# Reading a minibinder's interface with a putative phosphohydrolase

The target is a putative phosphohydrolase from Bacillaceae.

Target sequence: MERVDVVYSFAEENNILMVKNKKNQSWTLPGGKVEAGESLTEAAAREMKEETGYGIQPLDILAVNEAVISSEHVYFIVFRARITDRPDAITFDENIVEAKWVPLHEADRLLSVFHPNGIMHWLNREGAEYHHEGKK

Starting minibinder sequence: GKKESIKRAKKILKEFLDAMKKAKDSADKFAVIEEFVERAKKADLTDEHREAVLNFLNYKAFQNYYNYMREKDKDQ

Backbone model:
Amino acid sequence: MERVDVVYSFAEENNILMVKNKKNQSWTLPGGKVEAGESLTEAAAREMKEETGYGIQPLDILAVNEAVISSEHVYFIVFRARITDRPDAITFDENIVEAKWVPLHEADRLLSVFHPNGIMHWLNREGAEYHHEGKK
Amino acid sequence: GKKESIKRAKKILKEFLDAMKKAKDSADKFAVIEEFVERAKKADLTDEHREAVLNFLNYKAFQNYYNYMREKDKDQ
């Protein structure tokens, strides 16, 4: 069974940076599939830059969801992210309608389909350590 | 009791699946999922049955997102 990793970034500065997807009109954290040759954090940073123009440093892991979808083993991984570079103007991937800083309680509601236990506790506790050990 | 809770959980899931069949696209499917997550949180269910319902709804959210993202995924 093929493995696919999907990474998201939780960037919080009073509000939560989110993107609205064009075709399904959904609000999600910035993120996408990990490409061949990328680490999880390289993919998270690349997707954030593409979808919002922001640069980030991914940090601890806040959540992992595991599922088998269409005969693929999929891991959905949320990283806490620190903003390291801000665009002069927000630039969008062609599949993103909007990127904005969403109020915390609204972000919690929008993300409830993915995280029914809520996201508020991510603000008050450390996640799991992430280390990229490289190739062996 | 537990028998009544499982009946309510099964009814919620049945109605959810019926609503998902009627959903026209990925956006409609997310709206259905969001509605039923709220309904499951408020329903008179045991913790075990609520968790099972929410886990199923959660899976459908990730499935809906993943299938959409596969189609829109782009070389960077």
């Amino acid at each position: 069974m093929e493995r696919v990793d999907v990474v998201y970034s939780f960037a919080e500065e009073n509000n939560i940076l989110m993107v609205k997807n064009k075709k399904n009109q959904s609000w999600t954290l910035p993120g996408g599939k990990v490409e061949a040759g990328e680490s999880l954090t390289e993919a998270a940073a690349r997707e954030m830059k593409e979808e919002t123009g922001y640069g980030i440093q991914p940090l601890d892991i806040l959540a992992v969801n595991e599922a088998v979808i269409s005969s693929e083993h999929v891991y959905f991984i949320v990283f806490r992210a620190r903003i390291t570079d801000r665009p002069d103007a927000i630039t969008f991937d062609e599949n993103i309608v909007e990127a904005k800083w969403v109020p915390l309680h609204e972000a919690d509601r929008l993300l409830s389909v993915f995280h029914p236990n809520g996201i508020m506790h991510w603000l008050n506790r450390e996640g799991a350590e992430y280390h990229h050990e490289g190739k062996k | 009791g537990k028998k009544e809770s499982i009946k309510r959980a099964k009814k919620i899931l049945k109605e959810f699946l019926d609503a998902m069949k009627k959903a026209k696209d990925s956006a409609d499917k997310f709206a259905v999922i969001e509605e039923f997550v709220e309904r499951a949180k408020k329903a008179d269910l045991t913790d075990e049955h609520r968790e099972a319902v929410l886990n199923f709804l959660n899976y459908k959210a990730f499935q809906n997102y993943y299938n959409y993202m596969r189609e829109k995924d782009k070389d960077q």

All structures here are computer models, and every effect on binding is predicted from them, not measured.

## The binder's C-terminal end

Trial 1. What does Q76Y do at the very end of the binder?

Prediction: The change is neutral, so the starting design remains the reference, the best design so far on which each trial is built. Neither glutamine nor tyrosine makes a lasting contact with the target from this loop position.

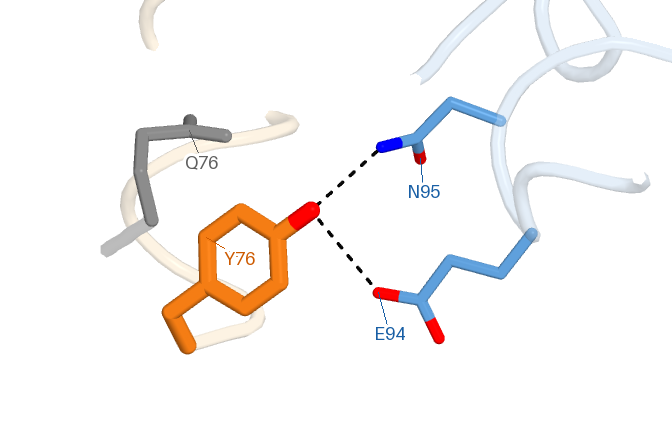
Q76Y near target E94 and N95, with the old binder overlaid on the new pose, the old side chain gray, the new one orange and target residues blue. The close-ups each come from a single predicted structure, whose polar contacts are dashed; the text goes by what most predictions agree on, which may be fewer bonds.

Trial 2. Does reversing a charge with K74E, near the end of binder helix 3, matter?

Prediction: The variant scores level with the reference and is not kept. Neither side chain engages the target, which probably explains the indifference to charge.

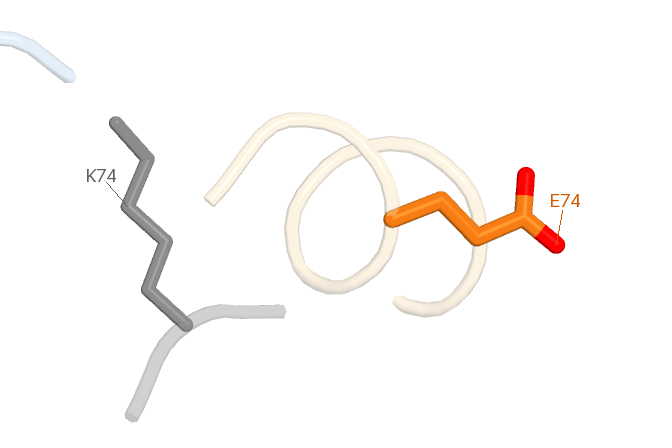
K74E, with the old binder overlaid on the new pose and no target residue near enough to draw.

## Around target V113, F114 and I69

Trial 3. What follows from A61E, in binder helix 3?

Prediction: The design is predicted to bind far more weakly, and alanine stays. Binder A61 rests against V113 and F114 in a target helix, whereas the glutamate variant cannot be placed reliably on the target. A larger, charged group likely fits poorly against this nonpolar patch.

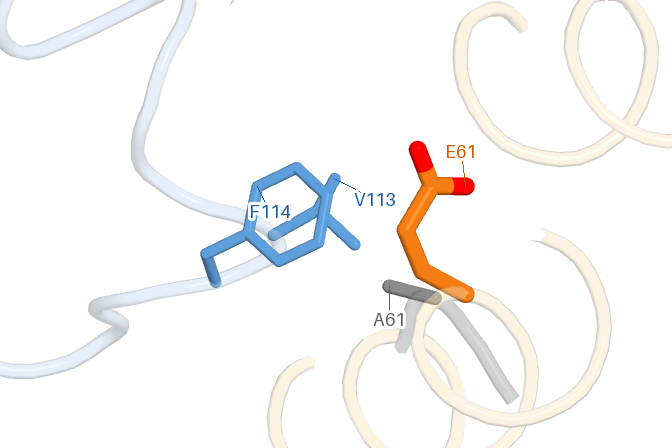
A61E beside target V113 and F114.

Trial 4. How does Q63L, farther along helix 3, fare?

Prediction: It scores below the reference and is dropped. Leucine touches target I69 just as glutamine does, while binder Y59 loses its own contact with I69. Pairing two hydrophobic residues sounds attractive, but it brings no new partner here, and the contacts do not clearly explain the decline.

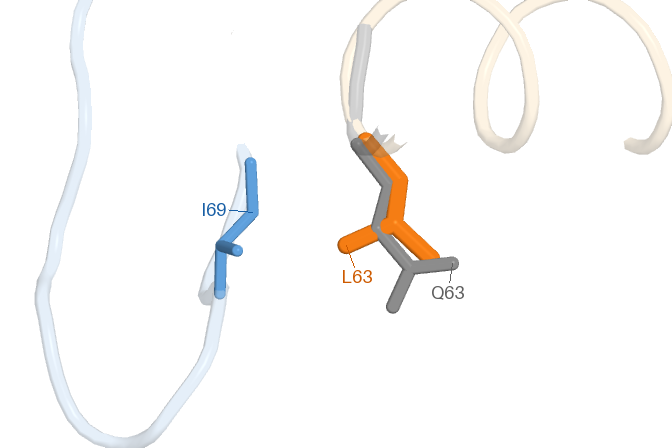
Q63L beside target I69.

Trial 5. What if a change in helix 2 joins that leucine, in A27Y/Q63L?

Prediction: The pair is predicted to weaken binding, and neither is kept. Binder Y27 retains alanine's contact with target N24 and also reaches Q25. Binder L63 again lies against target I69, and binder Y59 again loses that contact. Since Q63L is unfavorable alone, the tyrosine need not be at fault, but it offers no rescue.

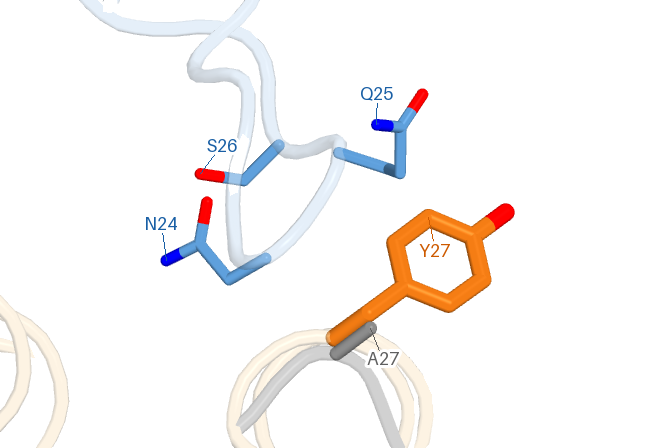
A27Y with target N24, Q25 and S26.

Trial 6. How does an aromatic ring, A61F, suit the patch at target V113 and F114?

Prediction: Predicted affinity is much lower, so A61 remains. Alanine's fit against both residues gives way to a complex with no dependable arrangement. Phenylalanine is nonpolar yet fares like glutamate, which suggests that size is a problem in its own right.

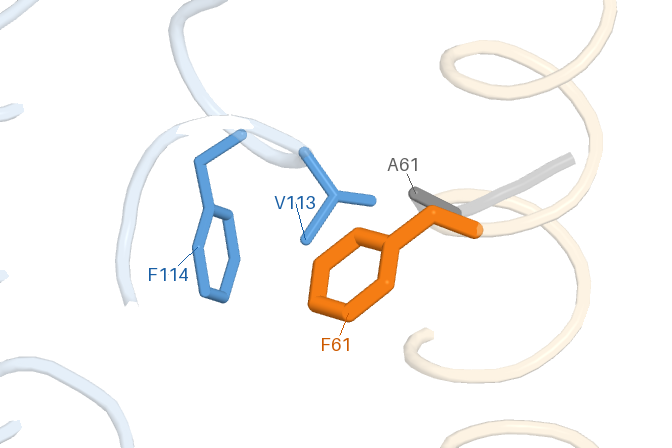
A61F with target V113 and F114.

Trial 7. What is the effect of K41F/Q63E, in helices 2 and 3?

Prediction: Together they are predicted to be neutral, and the reference stands. Binder K41 hydrogen-bonds to the backbone of target P116, while F41 leans on that proline instead, perhaps an even trade. Binder E63 preserves glutamine's contact with target I69.

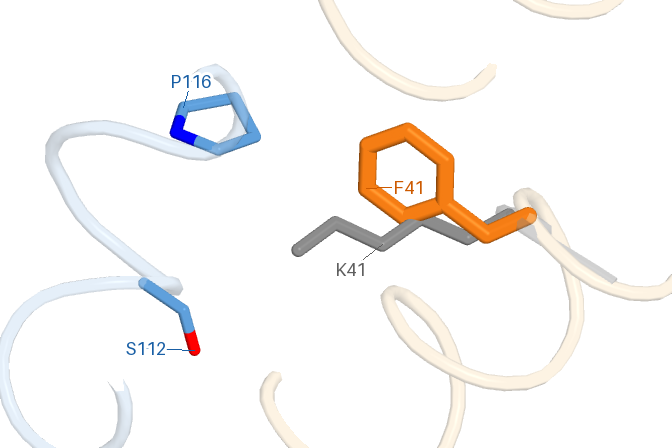
K41F near target S112 and P116.

Trial 8. What happens with A27N/N58L?

Prediction: This design scores below the reference and is set aside. Binder N27 touches target N24 as alanine does. In helix 3, L58 exchanges asparagine's hydrogen bonds to the backbone of target V113 and F114 for packing against F114 and P116, and binder Q63 parts from target I69. The lost bonds may matter, but neither change is tested alone.

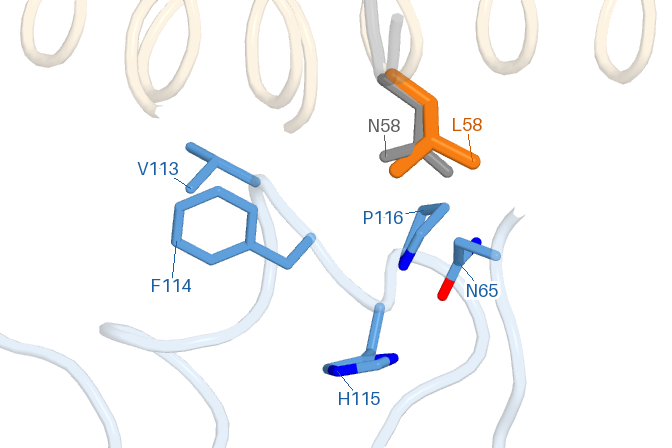
N58L among target N65, V113, F114, H115 and P116.

Trial 9. What comes of replacing a ring in helix 3 with a flexible chain, Y65M?

Prediction: The change is predicted to strengthen binding and becomes part of the reference. Tyrosine contacts target Y8, T28 and F114; methionine keeps only F114, but binder M69 now settles against target Y8. The slimmer side chain may let its neighbor fit better.

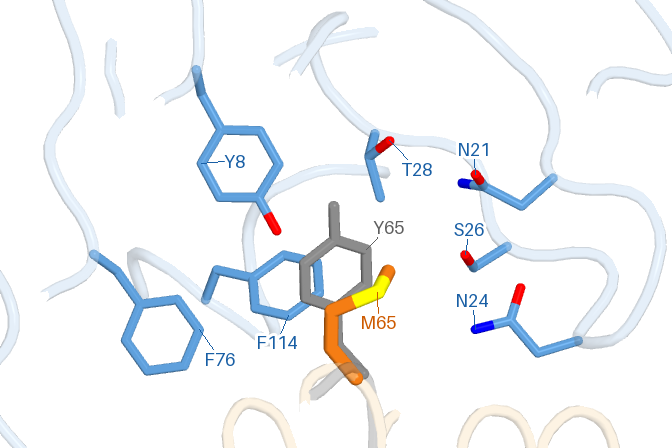
Y65M with surrounding target residues, including Y8, T28 and F114.

Trial 10. With M65 in place, what does N58K do?

Prediction: It scores far above the reference and is carried forward. Lysine gives up the hydrogen bonds to the backbone of target V113 and F114 and lies along F114 and P116, while binder L54 also gains contact with P116. Its long carbon chain plausibly supplies packing while the charged tip stays solvated. Leucine reaches the same partners in trial 8, so those contacts alone do not explain the gain.

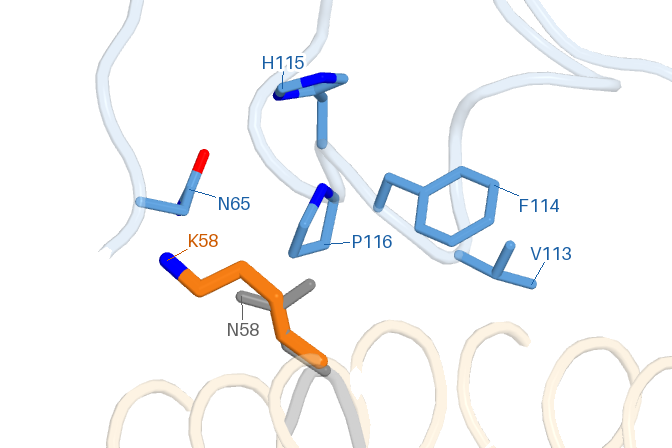
N58K among target N65, V113, F114, H115 and P116.

## The target's strands and the loop at N24

Trial 11. How do Q63V/M69Y, both in helix 3, compare with the reference?

Prediction: Predicted affinity is about the same, and neither change is adopted. Binder Y69 keeps methionine's contacts with target V6, Y8 and K33, adds G32 and hydrogen-bonds to Y8. Binder M65 reaches target T28. Target I69 still touches binder position 63 but loses binder Y59. A gain from one change could be masking a cost from the other.

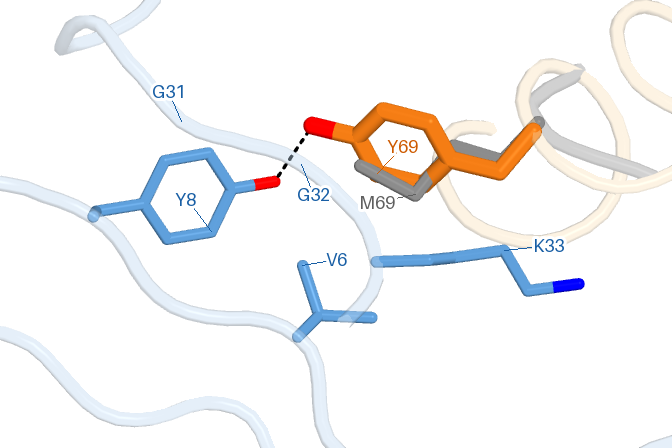
M69Y with target V6, Y8, G31, G32 and K33.

Trial 12. Does adding a negative charge to helix 3 with N64D make a difference?

Prediction: The effect is neutral, and N64 stays. Aspartate hydrogen-bonds to target N24, where asparagine has no stable partner in this reference. Helix 2 gains packing against target K23, Q25 and V113, but loses hydrogen bonds to N24 and P116 and a salt bridge to R109. These shifts may cancel.

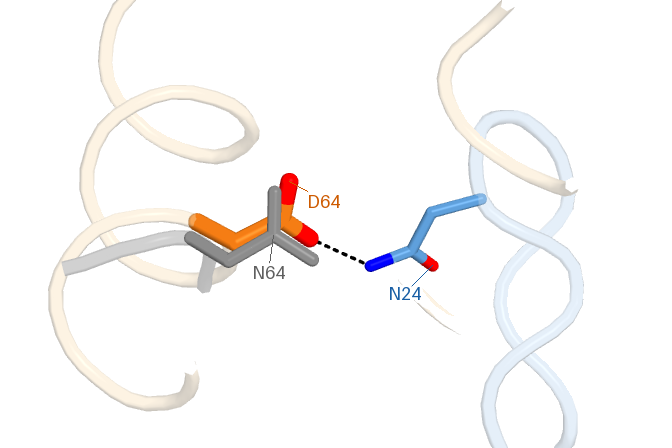
N64D beside target N24.

Trial 13. What about S26L/K72R, in helices 2 and 3?

Prediction: The design is predicted to bind more tightly and becomes the reference. Binder R72 keeps lysine's contact with target N95 and adds salt bridges to E47 and E51, while binder L26 stays against target N24 without serine's hydrogen bond. Helix 2 also rearranges its contacts, with K41 now bonding to target S112. Arginine's broad, charged head suits a pair of carboxylates and is a plausible source of the gain, though this trial cannot separate the two changes.

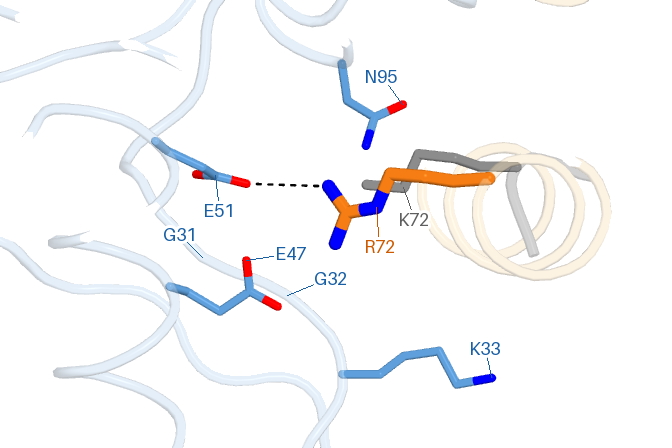
K72R with nearby target residues, including E47, E51 and N95.

Trial 14. How does the target's strand surface respond to Q63L/Y66R?

Prediction: The pair scores on a par with the reference and is not retained. Binder R66 covers target V4, I69 and V74 as tyrosine does, and replaces the hydrogen bond to E72 with a salt bridge. Binder L63 still meets target I69, but binder M69 loses target Y8 and K33. Arginine appears able to mimic tyrosine's combination of a packing body and a polar tip.

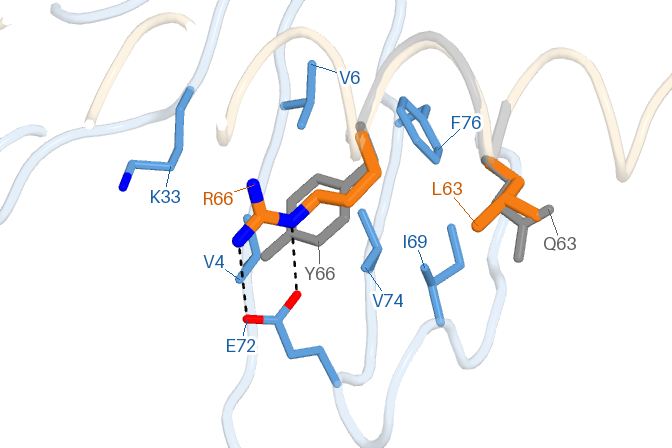
Q63L/Y66R with target residues including V4, I69, E72 and V74.

Trial 15. What results from removing one tyrosine from helix 3 and adding another, Y59S/M69Y?

Prediction: Predicted affinity is higher, and both changes enter the reference. Binder S59 abandons tyrosine's packing with target A67 and I69 and its hydrogen bond to the V68 backbone. Binder Y69 retains target V6, Y8 and G32, loses K33 and gains a hydrogen bond to Y8. That bond may help, but it also forms in the neutral trial 11, so the accompanying change or the background probably matters too.

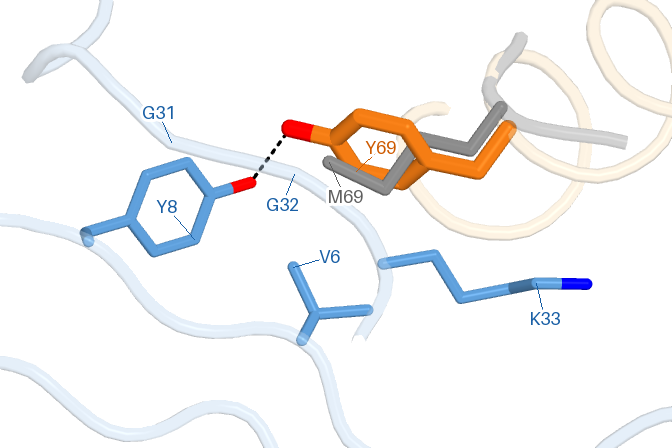
M69Y against target V6, Y8, G31, G32 and K33.

Trial 16. What does Y68L do where helix 3 meets the target's loops?

Prediction: It is predicted to be neutral, so tyrosine remains. Leucine preserves the packing against target N21, K23 and N24 but not the hydrogen bonds to N21 and the N95 backbone. Binder R72 picks up a bond to target N21 while losing its bridge to E47, and binder E71 reaches target K23. Packing and adaptable neighbors may be enough here.

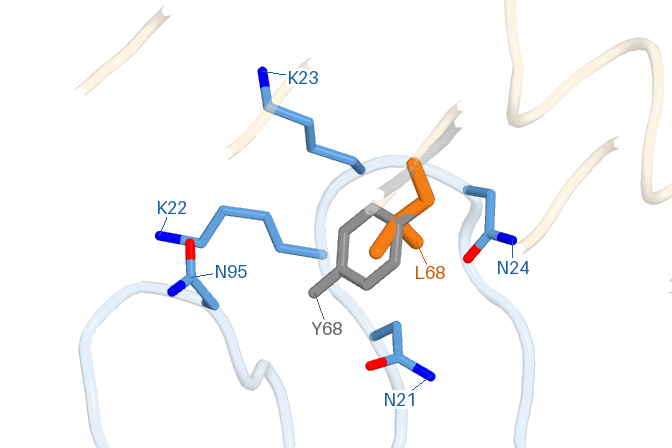
Y68L with target N21, K22, K23, N24 and N95.

## The patches at target F114 and Y8

Trial 17. How do two branched side chains, A27T/A61I, fare?

Prediction: The combination is predicted to be deleterious, and both alanines stay. Binder T27 keeps target N24 and Q25 and adds a hydrogen bond to the K23 backbone. Binder I61 still meets target V113 and F114, but helix 3 gains contacts with target V4 and G31 while binder Q63 loses target I69 and binder Y66 loses target S70. Extra bulk at position 61 may nudge the helix, although its effect is not isolated.

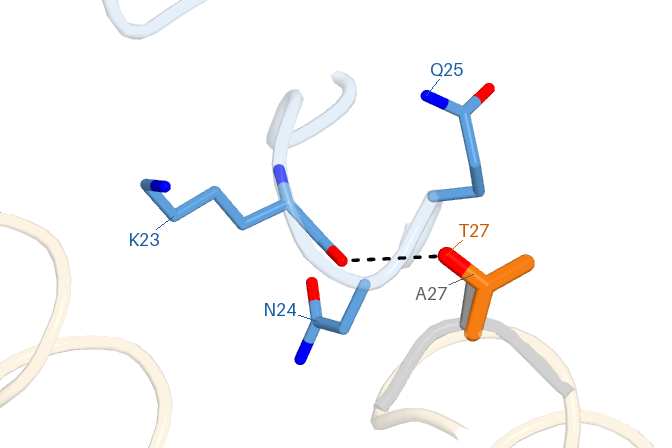
A27T beside target K23, N24 and Q25.

Trial 18. What does A61L do on its own?

Prediction: It scores below the reference and is discarded. Leucine touches target V113 and F114 like alanine, and binder Y69 gains target G31. However, binder F30, L54 and Q63 lose target F114, P116 and I69, respectively. As with the other replacements for A61, a larger side chain seems to disturb a close fit.

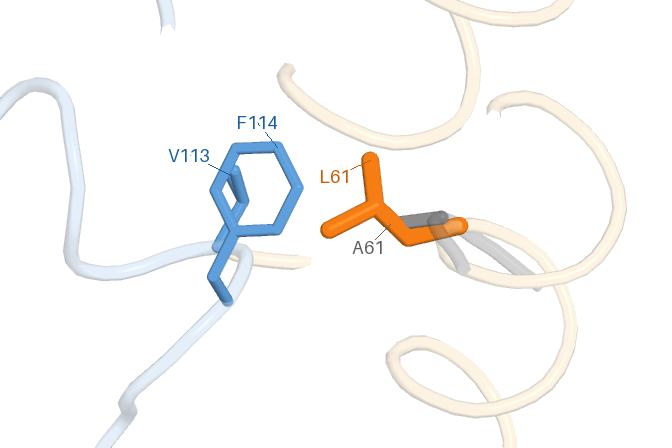
A61L beside target V113 and F114.

Trial 19. What happens when F30L/Y69D replaces a ring in each of helices 2 and 3?

Prediction: The pair is predicted to weaken binding greatly and is not kept. Binder L30 retains target S26 and gains N24 but loses F114. Binder D69 touches only target K33, giving up V6, Y8 and G32 along with the hydrogen bond to Y8. Lost aromatic packing at both sites is a likely cause, though each change's share is unknown.

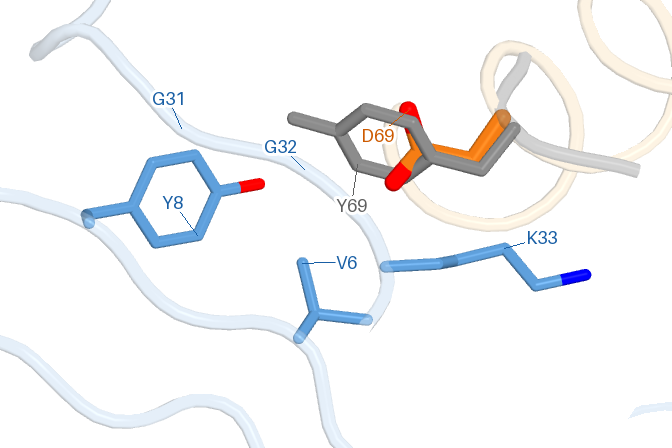
Y69D with target V6, Y8, G31, G32 and K33.

## The interface as a whole

The best design is the reference set in trial 15. It carries S26L/N58K/Y59S/Y65M/M69Y/K72R, scores far above the starting design and has a confidently modelled interface.

Final sequence: GKKESIKRAKKILKEFLDAMKKAKDLADKFAVIEEFVERAKKADLTDEHREAVLNFLKSKAFQNMYNYYRERDKDQ

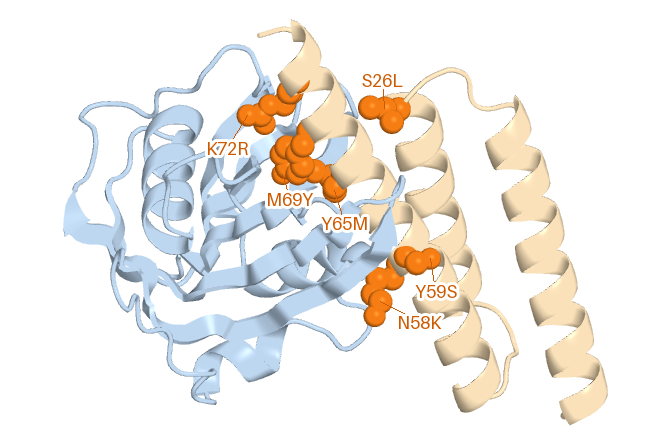
The final complex, with the target pale blue, the binder pale orange and side chains that differ from the start as orange spheres.

The predictions favor a binder whose helix 3 carries most of the interface. Around target V113, F114 and P116, they favor a small alanine at binder position 61, lysine at 58 and methionine at 65, the latter two each supported by a single change. Binder F30, V37, L54 and F62 complete this largely nonpolar packing.

On the target's strands, the favored side chains combine packing with a polar tip: binder Y69 bonds to target Y8, and binder Y66 to target E72. Complementary charges lie alongside, with binder R72 facing target E47 and E51, binder R70 facing target E72, and binder D73 facing target K33. Binder L26, A27 and Y68 cover the target's N24 loop, where leucine serves about equally well at 68. Support for binder L26, S59, Y69 and R72 comes only from paired changes.

The predictions argue against enlarging A61, introducing Q63L alone, or replacing the rings at 30 and 69 together with leucine and aspartate. The changes tried at 74 and 76 offer no predicted benefit.